A valine on a helix of the target, an acyl carrier protein family member from Thermodesulfobacteriota, sat at the centre of this site, with side chains from both halves of an antibody Fv gathered around it.

Target sequence: MTSDELKNIILEIIRDIAPEADLSELDPDTRFRDQFEFSSVDFLNFSIKLQERLGIRIPETECPLLASLSGCLSYLGPKYRQKEV

Starting Fv: VH: QVQLQQSGPRLVRPSQTLSLTCAISGDSVSNSFVLWSWIRQSPSRGLEWLGRTLLFGLIYNDYAVSVKSRITVNPDTSRNQFTLQLNSVTPEDTALYYCARAAHLGPSIHAWAFDYWGQGTLVTVSS VL: QSALTQPASVSGSPGQSITISCTGTSSDVSSKSYINWYQQHPDKAPKVLLYENSKRASGVSSRFSGSKSGNTASLTISGLQAEDQADYHCSSLVGSLGDVFGGGTKLTVL

Here is the predicted structure of the unmutated complex.
């Protein structure tokens, strides 16, 4: 899976959870919560859906690393490739 | 099974801080799969969600806009409880206060519901 | 504006079916939100009946059913019984705004 494919999966999940979010102006280095309405419920649901969609398990102590697009890509890229073995 | 036991004063003077505690048995306040919430009920406004806390790697809180400037919800892992603090109360804050747990009742991310509630605490704000 | 509107009261006789409505006033929120239903007997905390519009919580009788069409969710109670006399609240999770509750409906069993 390419980095662009992973990005598209992440954005698709955000659109499903927070359909009012304007992702055309998304800053990859800013937390989702700091750039559109994204509650604790939204973040928890995001982490659950992401793990289901990618078929991986993310320890809850590491879930705060998923708070931004760049954080997601940095954390998930290596993990997703390892899962495919 | 899960039980939520509330405690706190039942009479608070205007301008003071309303403080309530919800003690949890049968679950942990640090359970990262559930949300710990405060809800109040009055004849004029019905049920009104006030806020929640989630321990999910970090502590995350959400508060209702109507009280956001005055409210704090804090988890306490050592005592397995969570608290409500509502500052600068007025008679309009007189209500029956509930703590509640929100959990997924099914596999969907949309399956959140309040499945366990405390017994309720009627708080009167009066001189 | 995201209030949920319920009728103040409904009534029915034992054995009948009744329906309680819950209508959202914001089309963006109402068309995409999922409605929960809670039953509240006098002097008791609410108890969840339905979640995700129509799914029954554990231990809830099949006499309780739900649906949602557009902006309006409905709770239907079939085979009405005396113990069904209670207040009924709908609710919806609305993003970062937290949960929203309807004004409640008092069901009287005559």
């Amino acid at each position: 899976m390419t980095s662009d494919e992973l990005k598209n999966i992440i954005l698709e999940i955000i659109r499903d959870i927070a359909p009012e979010a304007d992702l055309s102006e998304l800053d990859p280095d800013t937390r989702f919560r700091d750039q559109f309405e994204f509650s604790s419920v939204d973040f928890l649901n995001f982490s659950i859906k992401l793990q289901e969609r990618l078929g991986i398990r993310i320890p809850e102590t590491e879930c705060p690393l998923l708070a931004s697009l760049s954080g997601c890509l940095s954390y998930l890229g290596p993990k997703y490739r390892q899962k495919e073995v | 099974q899960v039980q939520l036991q509330q405690s706190g004063p039942r009479l608070v003077r205007p301008s003071q801080t309303l403080s309530l505690t919800c003690a949890i048995s049968g679950d942990s306040v640090s359970n990262s799969f559930v949300l710990w919430s405060w809800i109040r009920q009055s004849p004029s406004r019905g049920l009104e969600w006030l806020g929640r806390t989630l321990l999910f790697g970090l502590i995350y809180n959400d508060y209702a806009v109507s009280v956001k400037s005055r409210i704090t919800v804090n988890p306490d892992t050592s005592r397995n409880q969570f608290t409500l603090q509502l500052n600068s109360v007025t008679p309009e804050d007189t209500a029956l206060y509930y703590c509640a747990r929100a959990a997924h009742l099914g596999p969907s991310i949309h399956a959140w519901a309040f499945d366990y509630w405390g017994q309720g605490t009627l708080v009167t704000v009066s001189s | 504006q995201s209030a949920l509107t319920q009728p103040a009261s409904v009534s029915g006789s034992p054995g009948q079916s009744i329906t309680i409505s819950c209508t959202g006033t914001s089309s963006d929120v109402s068309s995409k939100s999922y409605i929960n239903w809670y039953q509240q007997h006098p002097d008791k905390a609410p108890k969840v009946l339905l979640y995700e519009n129509s799914k029954r919580a554990s231990g809830v009788s099949s006499r309780f059913s739900g649906s949602k069409s557009g902006n309006t969710a409905s709770l239907t109670i079939s085979g009405l019984q005396a113990e069904d006399q209670a207040d009924y609240h709908c609710s919806s999770l609305v993003g970062s705004l937290g949960d929203v509750f309807g004004g409640g409906t008092k069901l009287t069993v005559l």

Every structure and every effect on binding described here came from computation, not experiment. Numbering runs sequentially along each chain, without an antibody scheme. Binder residues are marked VH or VL, and unmarked residues are the target's.

That valine, V41, touched VH L35, VH R52, VH W112 and VL L93. Beside it, CDR-H2 covered F43 and L44, CDR-H3 hydrogen-bonded to N45, and the framework residue VH D62 formed a salt bridge with R33. Each variant was made from the best design so far, the reference, and only improvements were carried forward.

## VH F56L/L58A

In CDR-H2, VH F56 lay against F43, L44, S47, E60 and C63, and VH L58 against P64. In the F56L/L58A variant, the predicted hold on the target was stronger, and it became the reference. The new leucine kept every partner except S47, while the alanine only grazed P64. Less bulk may have let the loop settle better, though neither mutation was tested alone.

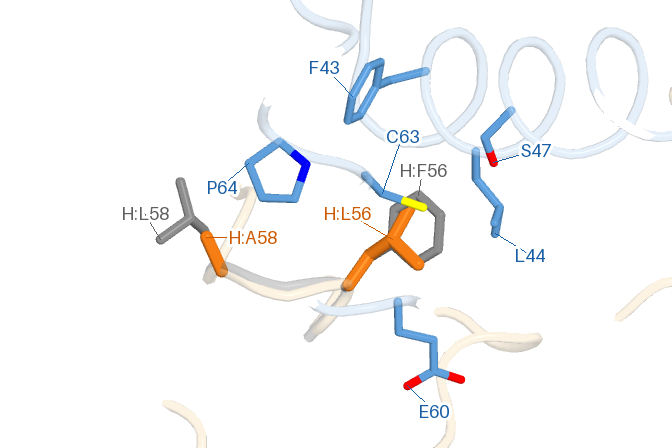
VH F56L/L58A, with old side chains in gray and new ones in orange, beside target F43, L44, E60, C63 and P64 in blue. Each close-up shows one of several predicted models, with close polar atoms joined by dashes; only those that persist from model to model count as bonds in the text.

## VH W112F with VL S96K

VH W112 covered V41 and L44 and hydrogen-bonded to N45, while VL S96 bonded to E37. Relative to the reference, predicted affinity was lowered. No reliable pose emerged. Phenylalanine lacks the indole's hydrogen-bond donor, a plausible cost, but the lysine may have shared the blame.

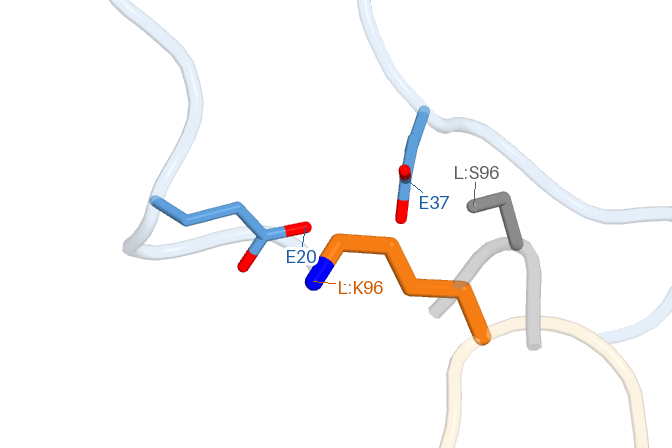
VL S96K near target E20 and E37.

## VH R52F/G57I

VH R52 leaned on V41, and VH G57 skimmed E60, T61 and P64. Computed binding was far weaker, and the complex could not be modelled with confidence. Isoleucine may have crowded a close approach of CDR-H2, although losing the arginine could also have mattered.

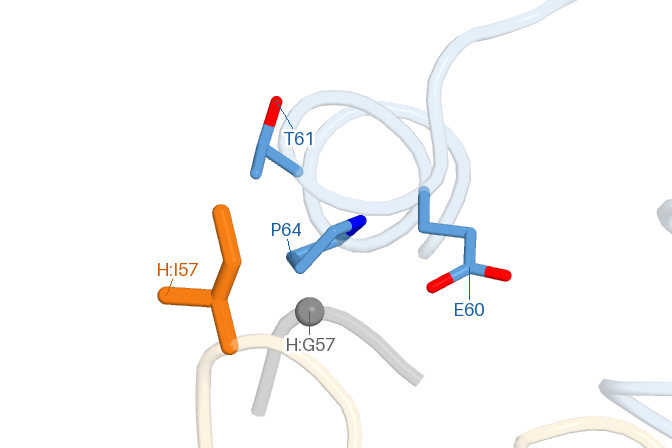
VH G57I, laid onto the reference pose, near target E60, T61 and P64.

## VH S32N/L35I

In CDR-H1, VH S32 hydrogen-bonded to E60 and VH L35 touched V41. The sequence containing S32N/L35I was predicted to bind about as tightly as the reference. Both contacts survived, as might be expected of conservative swaps. The isoleucine also reached L44 and VH H104 bonded to N45, without evident benefit.

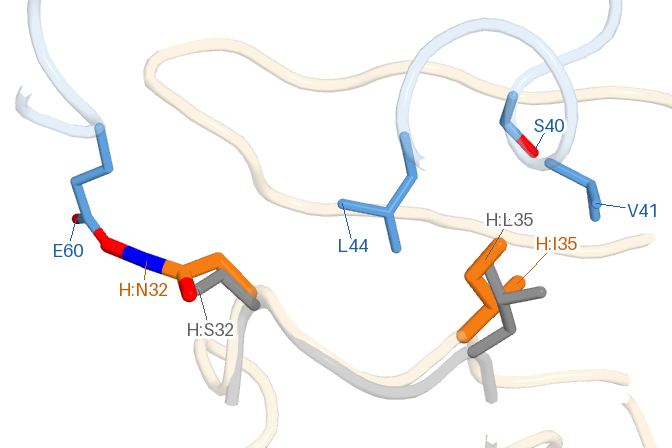
VH S32N/L35I with target S40, V41, L44 and E60.

## VH L35M

The leucine against V41 was next changed alone, to methionine. This appeared detrimental to modelled binding. The new contacts could not be trusted, but a compact, branched side chain may suit this spot better than a longer, flexible one.

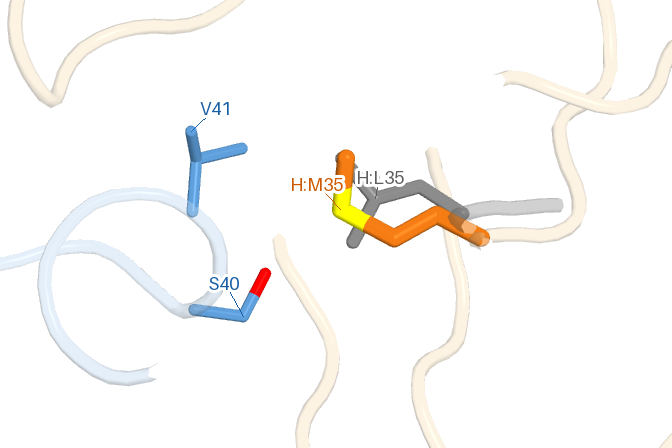
VH L35M beside target S40 and V41.

## VH L54M/G57L

VH L54 rested on S40 and L44, and VH G57 lay just within reach of E60, T61 and P64. This variant's predicted grip was looser than before, and its pose was uncertain. Either bulk in place of glycine or disturbed packing over L44 could have been responsible.

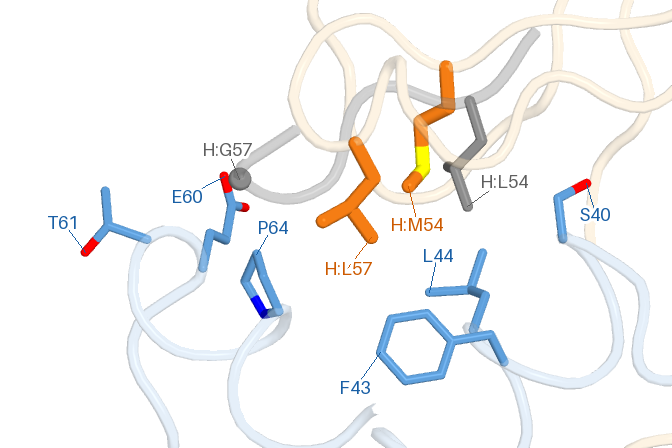
VH L54M/G57L, superposed on the reference pose, with target S40, L44, E60, T61 and P64.

## VH S32H/L54I

These mutations replaced the serine bonded to E60 and the leucine over S40 and L44. The binder's computed hold was weaker. With no dependable structure, the imidazole's bulk and the isoleucine's branching near the backbone both remained possible causes.

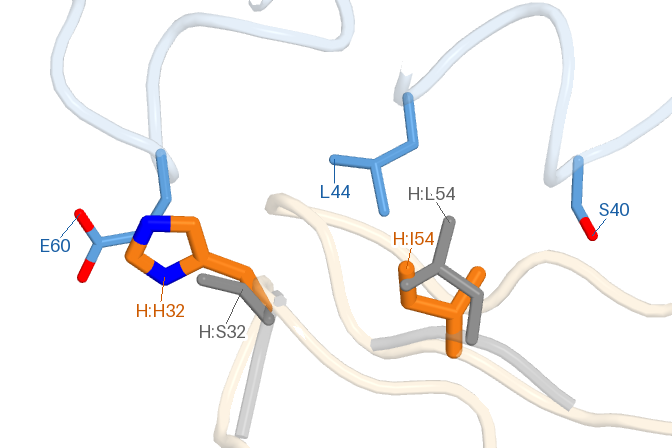
VH S32H/L54I near target S40, L44 and E60.

## VH I109M

In CDR-H3, VH I109 touched N45 and hydrogen-bonded to it through the backbone. With methionine there, predicted affinity was neither appreciably raised nor lowered. The side chain extended to D16 and I17, and the backbone bond persisted, which probably explained the tolerance.

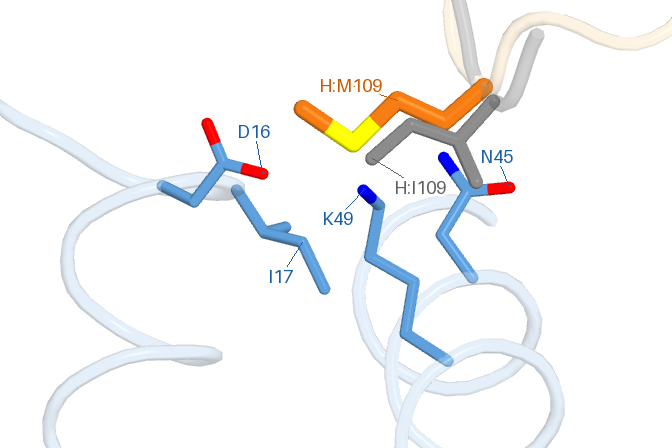
VH I109M with target D16, I17, N45 and K49.

## VH L56V with VL S96M

VH L56 nestled among F43, L44, E60 and C63, and VL S96 bonded to E37. The calculation gave weaker binding and no convincing pose. Valine may have been too short to span the patch, and methionine lacks serine's hydroxyl, but the two effects were not separated.

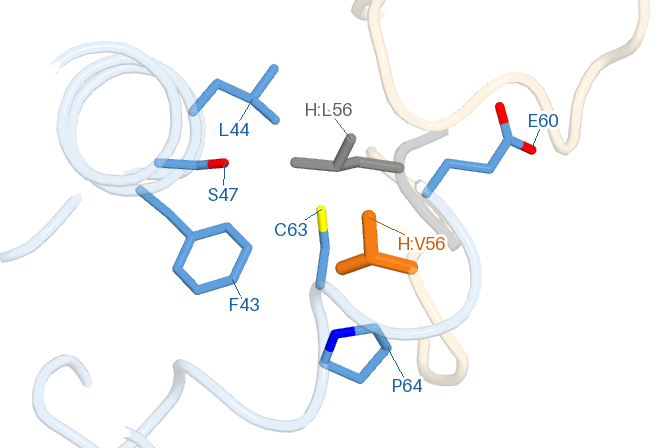
VH L56V facing target F43, L44, E60 and C63.

## VH Y60W

VH Y60, in CDR-H2, lay against F43. The tryptophan version was predicted to bind with essentially unchanged tightness. It retained F43 and added R33 and P64, suggesting that the smaller aromatic ring already supplied the useful contact.

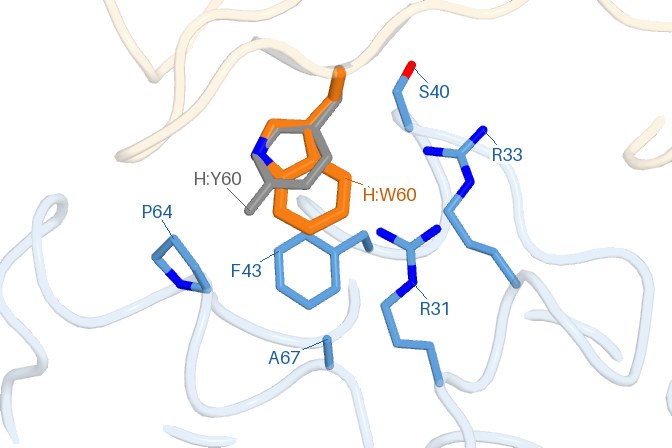
VH Y60W among target R33, F43 and P64.

## VH S32G/H104R

VH S32 bonded to E60, while VH H104, in CDR-H3, only brushed N45 and I48. The pair of mutations appeared highly beneficial to predicted binding, and this variant became the reference. Glycine held E60 through its backbone, arginine settled against I48, and VH L35 gained S40. The arginine's longer reach may have helped, though these modest changes hardly explained so large a gain.

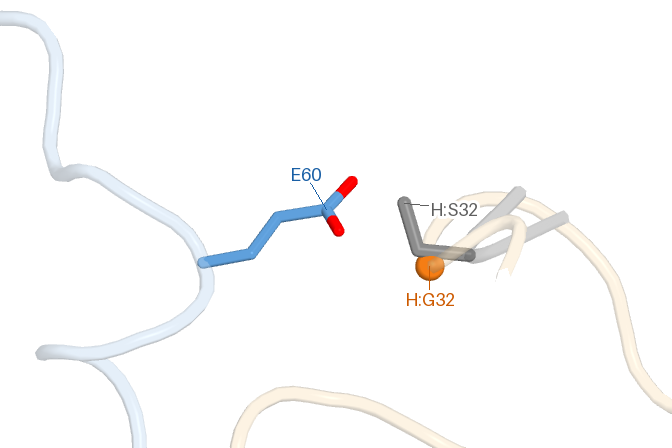
VH S32G beside target E60.

## VL G95R

In CDR-L3, VL G95 made only glancing contact with S39 and D42. The G95R variant's modelled grip was tighter than before, making it the reference. Arginine formed salt bridges with E20 and D42, bonded to the I17 backbone and touched A18 and E37. Elsewhere, VH R104 gained a bond to N45 and VL S96 lost its packing against E37. Placing a positive charge in this acidic patch was the likely benefit.

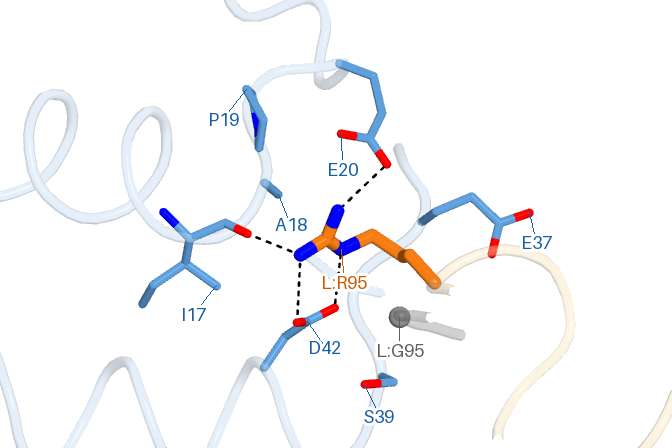
VL G95R with target I17, A18, E20, E37 and D42.

## VH L35W

VH L35 now touched both S40 and V41. In the tryptophan variant, the predicted hold was far weaker. The indole met V41 and L44, and although contacts formed elsewhere, VH A58 lost P64, VH I109 lost I17 and VH R104 lost its bond to N45. The large ring probably shifted the surrounding loops.

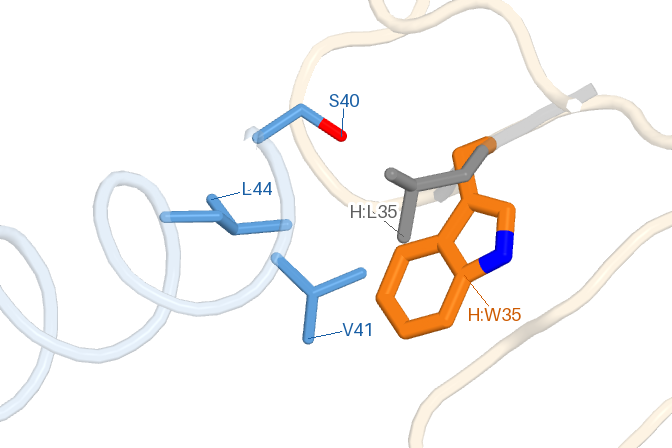
VH L35W against target S40, V41 and L44.

## VH L56Y

Tyrosine replaced the leucine lying among F43, L44, E60 and C63. Computed affinity fell relative to the reference. The ring kept those partners and hydrogen-bonded to S47, but VH L35 lost S40, VH I109 lost I17 and VH R104 lost its bond to N45. Accommodating an aromatic ring here seemed to cost more than it returned, consistent with the earlier gain when phenylalanine was removed.

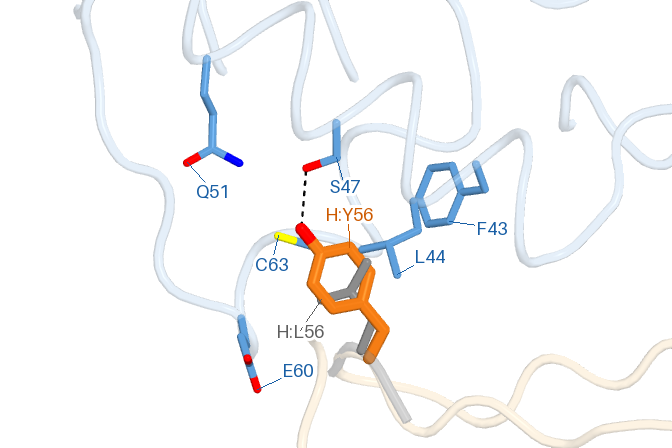
VH L56Y with target F43, L44, S47, E60 and C63.

## VH G57S

In this reference, VH G57 made a backbone-to-backbone hydrogen bond with E60. Weaker binding was computed for serine. That bond disappeared, and the serine touched P64 while VH A58 lost it; new contacts elsewhere did not compensate. Even a small side chain apparently spoiled the close approach, in keeping with both earlier variants that replaced this glycine.

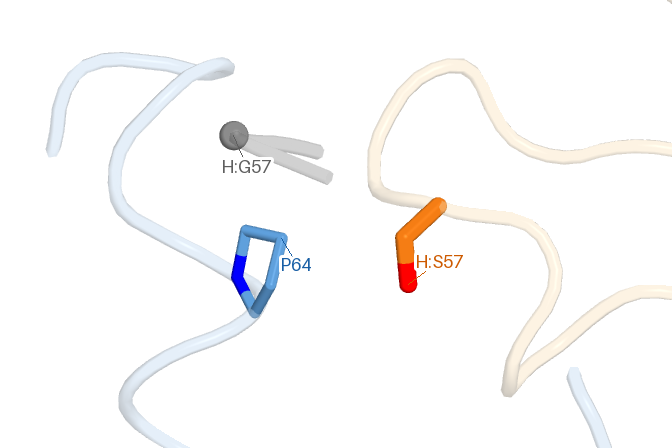
VH G57S near target P64, with the reference binder laid onto the new pose.

## VH L35K/Y60K

VH L35 covered S40 and V41, and VH Y60 covered F43. The sequence with both lysines was predicted to bind far more loosely and gave no credible pose. Burying charge against hydrophobic surface was the likely penalty, though each position's share was unknown.

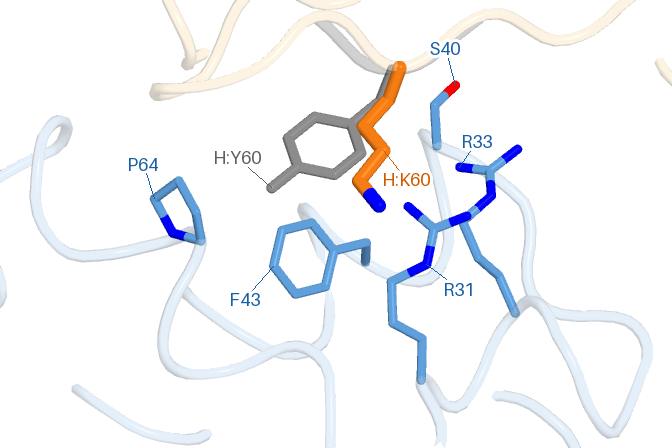
VH Y60K, placed on the reference pose, near target R31, R33, F43 and P64.

## VH F33N

VH F33, in CDR-H1, sat at the fringe of L44, I48 and E60. Asparagine appeared largely inconsequential for predicted binding. It still grazed L44 and E60, and VH R104 lost its bond to N45. Neither the ring nor that bond seemed to contribute much.

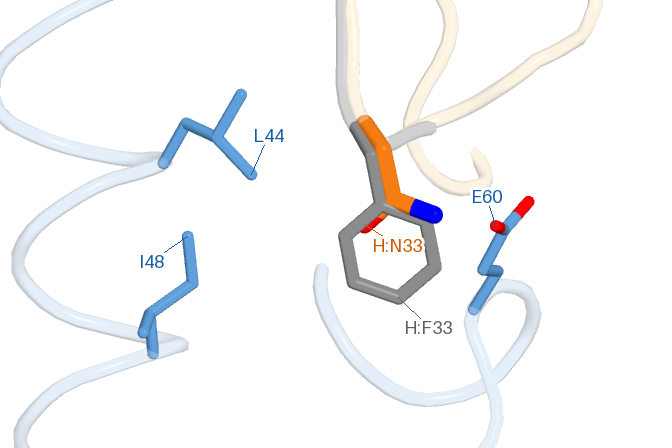
VH F33N near target L44, I48 and E60.

## VH G32S with VL K32R

VH G32 held E60 through its backbone, while VL K32, in CDR-L1, had no lasting target contact. The expected grip was no clearly tighter or looser than before. Serine bonded to E60, VL R32 found no steady partner, and the bond from VH R104 to N45 again lapsed. Restoring serine at little apparent cost pointed to VH H104R as the likelier source of the earlier large gain.

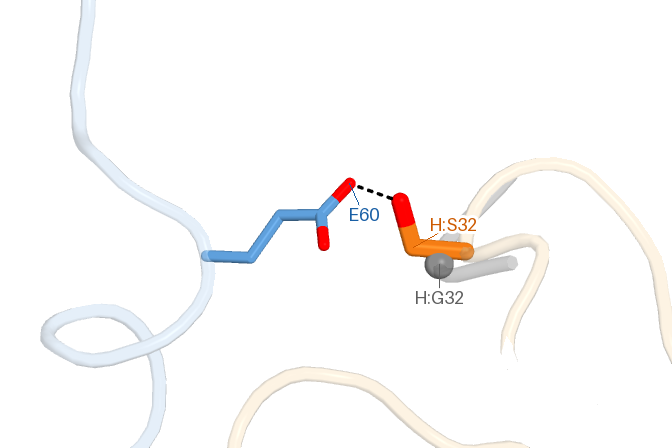
VH G32S beside target E60.

## What the target favored

The best design carried VH S32G/F56L/L58A/H104R and VL G95R. Its interface was modelled with confidence, and its predicted binding was far stronger than that of the start.

Final Fv: VH: QVQLQQSGPRLVRPSQTLSLTCAISGDSVSNGFVLWSWIRQSPSRGLEWLGRTLLLGAIYNDYAVSVKSRITVNPDTSRNQFTLQLNSVTPEDTALYYCARAARLGPSIHAWAFDYWGQGTLVTVSS VL: QSALTQPASVSGSPGQSITISCTGTSSDVSSKSYINWYQQHPDKAPKVLLYENSKRASGVSSRFSGSKSGNTASLTISGLQAEDQADYHCSSLVRSLGDVFGGGTKLTVL

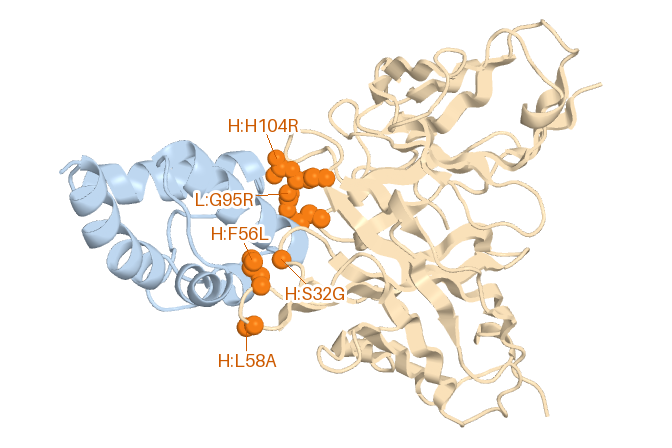
The whole final complex, with the target pale blue, the binder pale orange and side chains differing from the start as orange spheres.

The predictions favored a closely fitted hydrophobic centre over V41, F43 and L44: leucine or isoleucine at VH 35, leucine at VH 56 paired with alanine at VH 58, and an aromatic ring at VH 60. Glycine at VH 57 appeared to let the backbone meet E60. VH R52, VH L54 and VH W112 seemed worth keeping, though each was changed only alongside another mutation, and the salt bridge from VH D62 to R33 went untested.

Around that centre, they favored arginine at VL 95, facing E20 and D42, and probably at VH 104, near N45 and I48. They disfavored long, bulky or probably charged residues at VH 35, an aromatic ring at VH 56 and every side chain tried at VH 57. Extra contacts alone were a poor guide, since predicted binding appeared to depend more on a snug centre and complementary charge at the rim.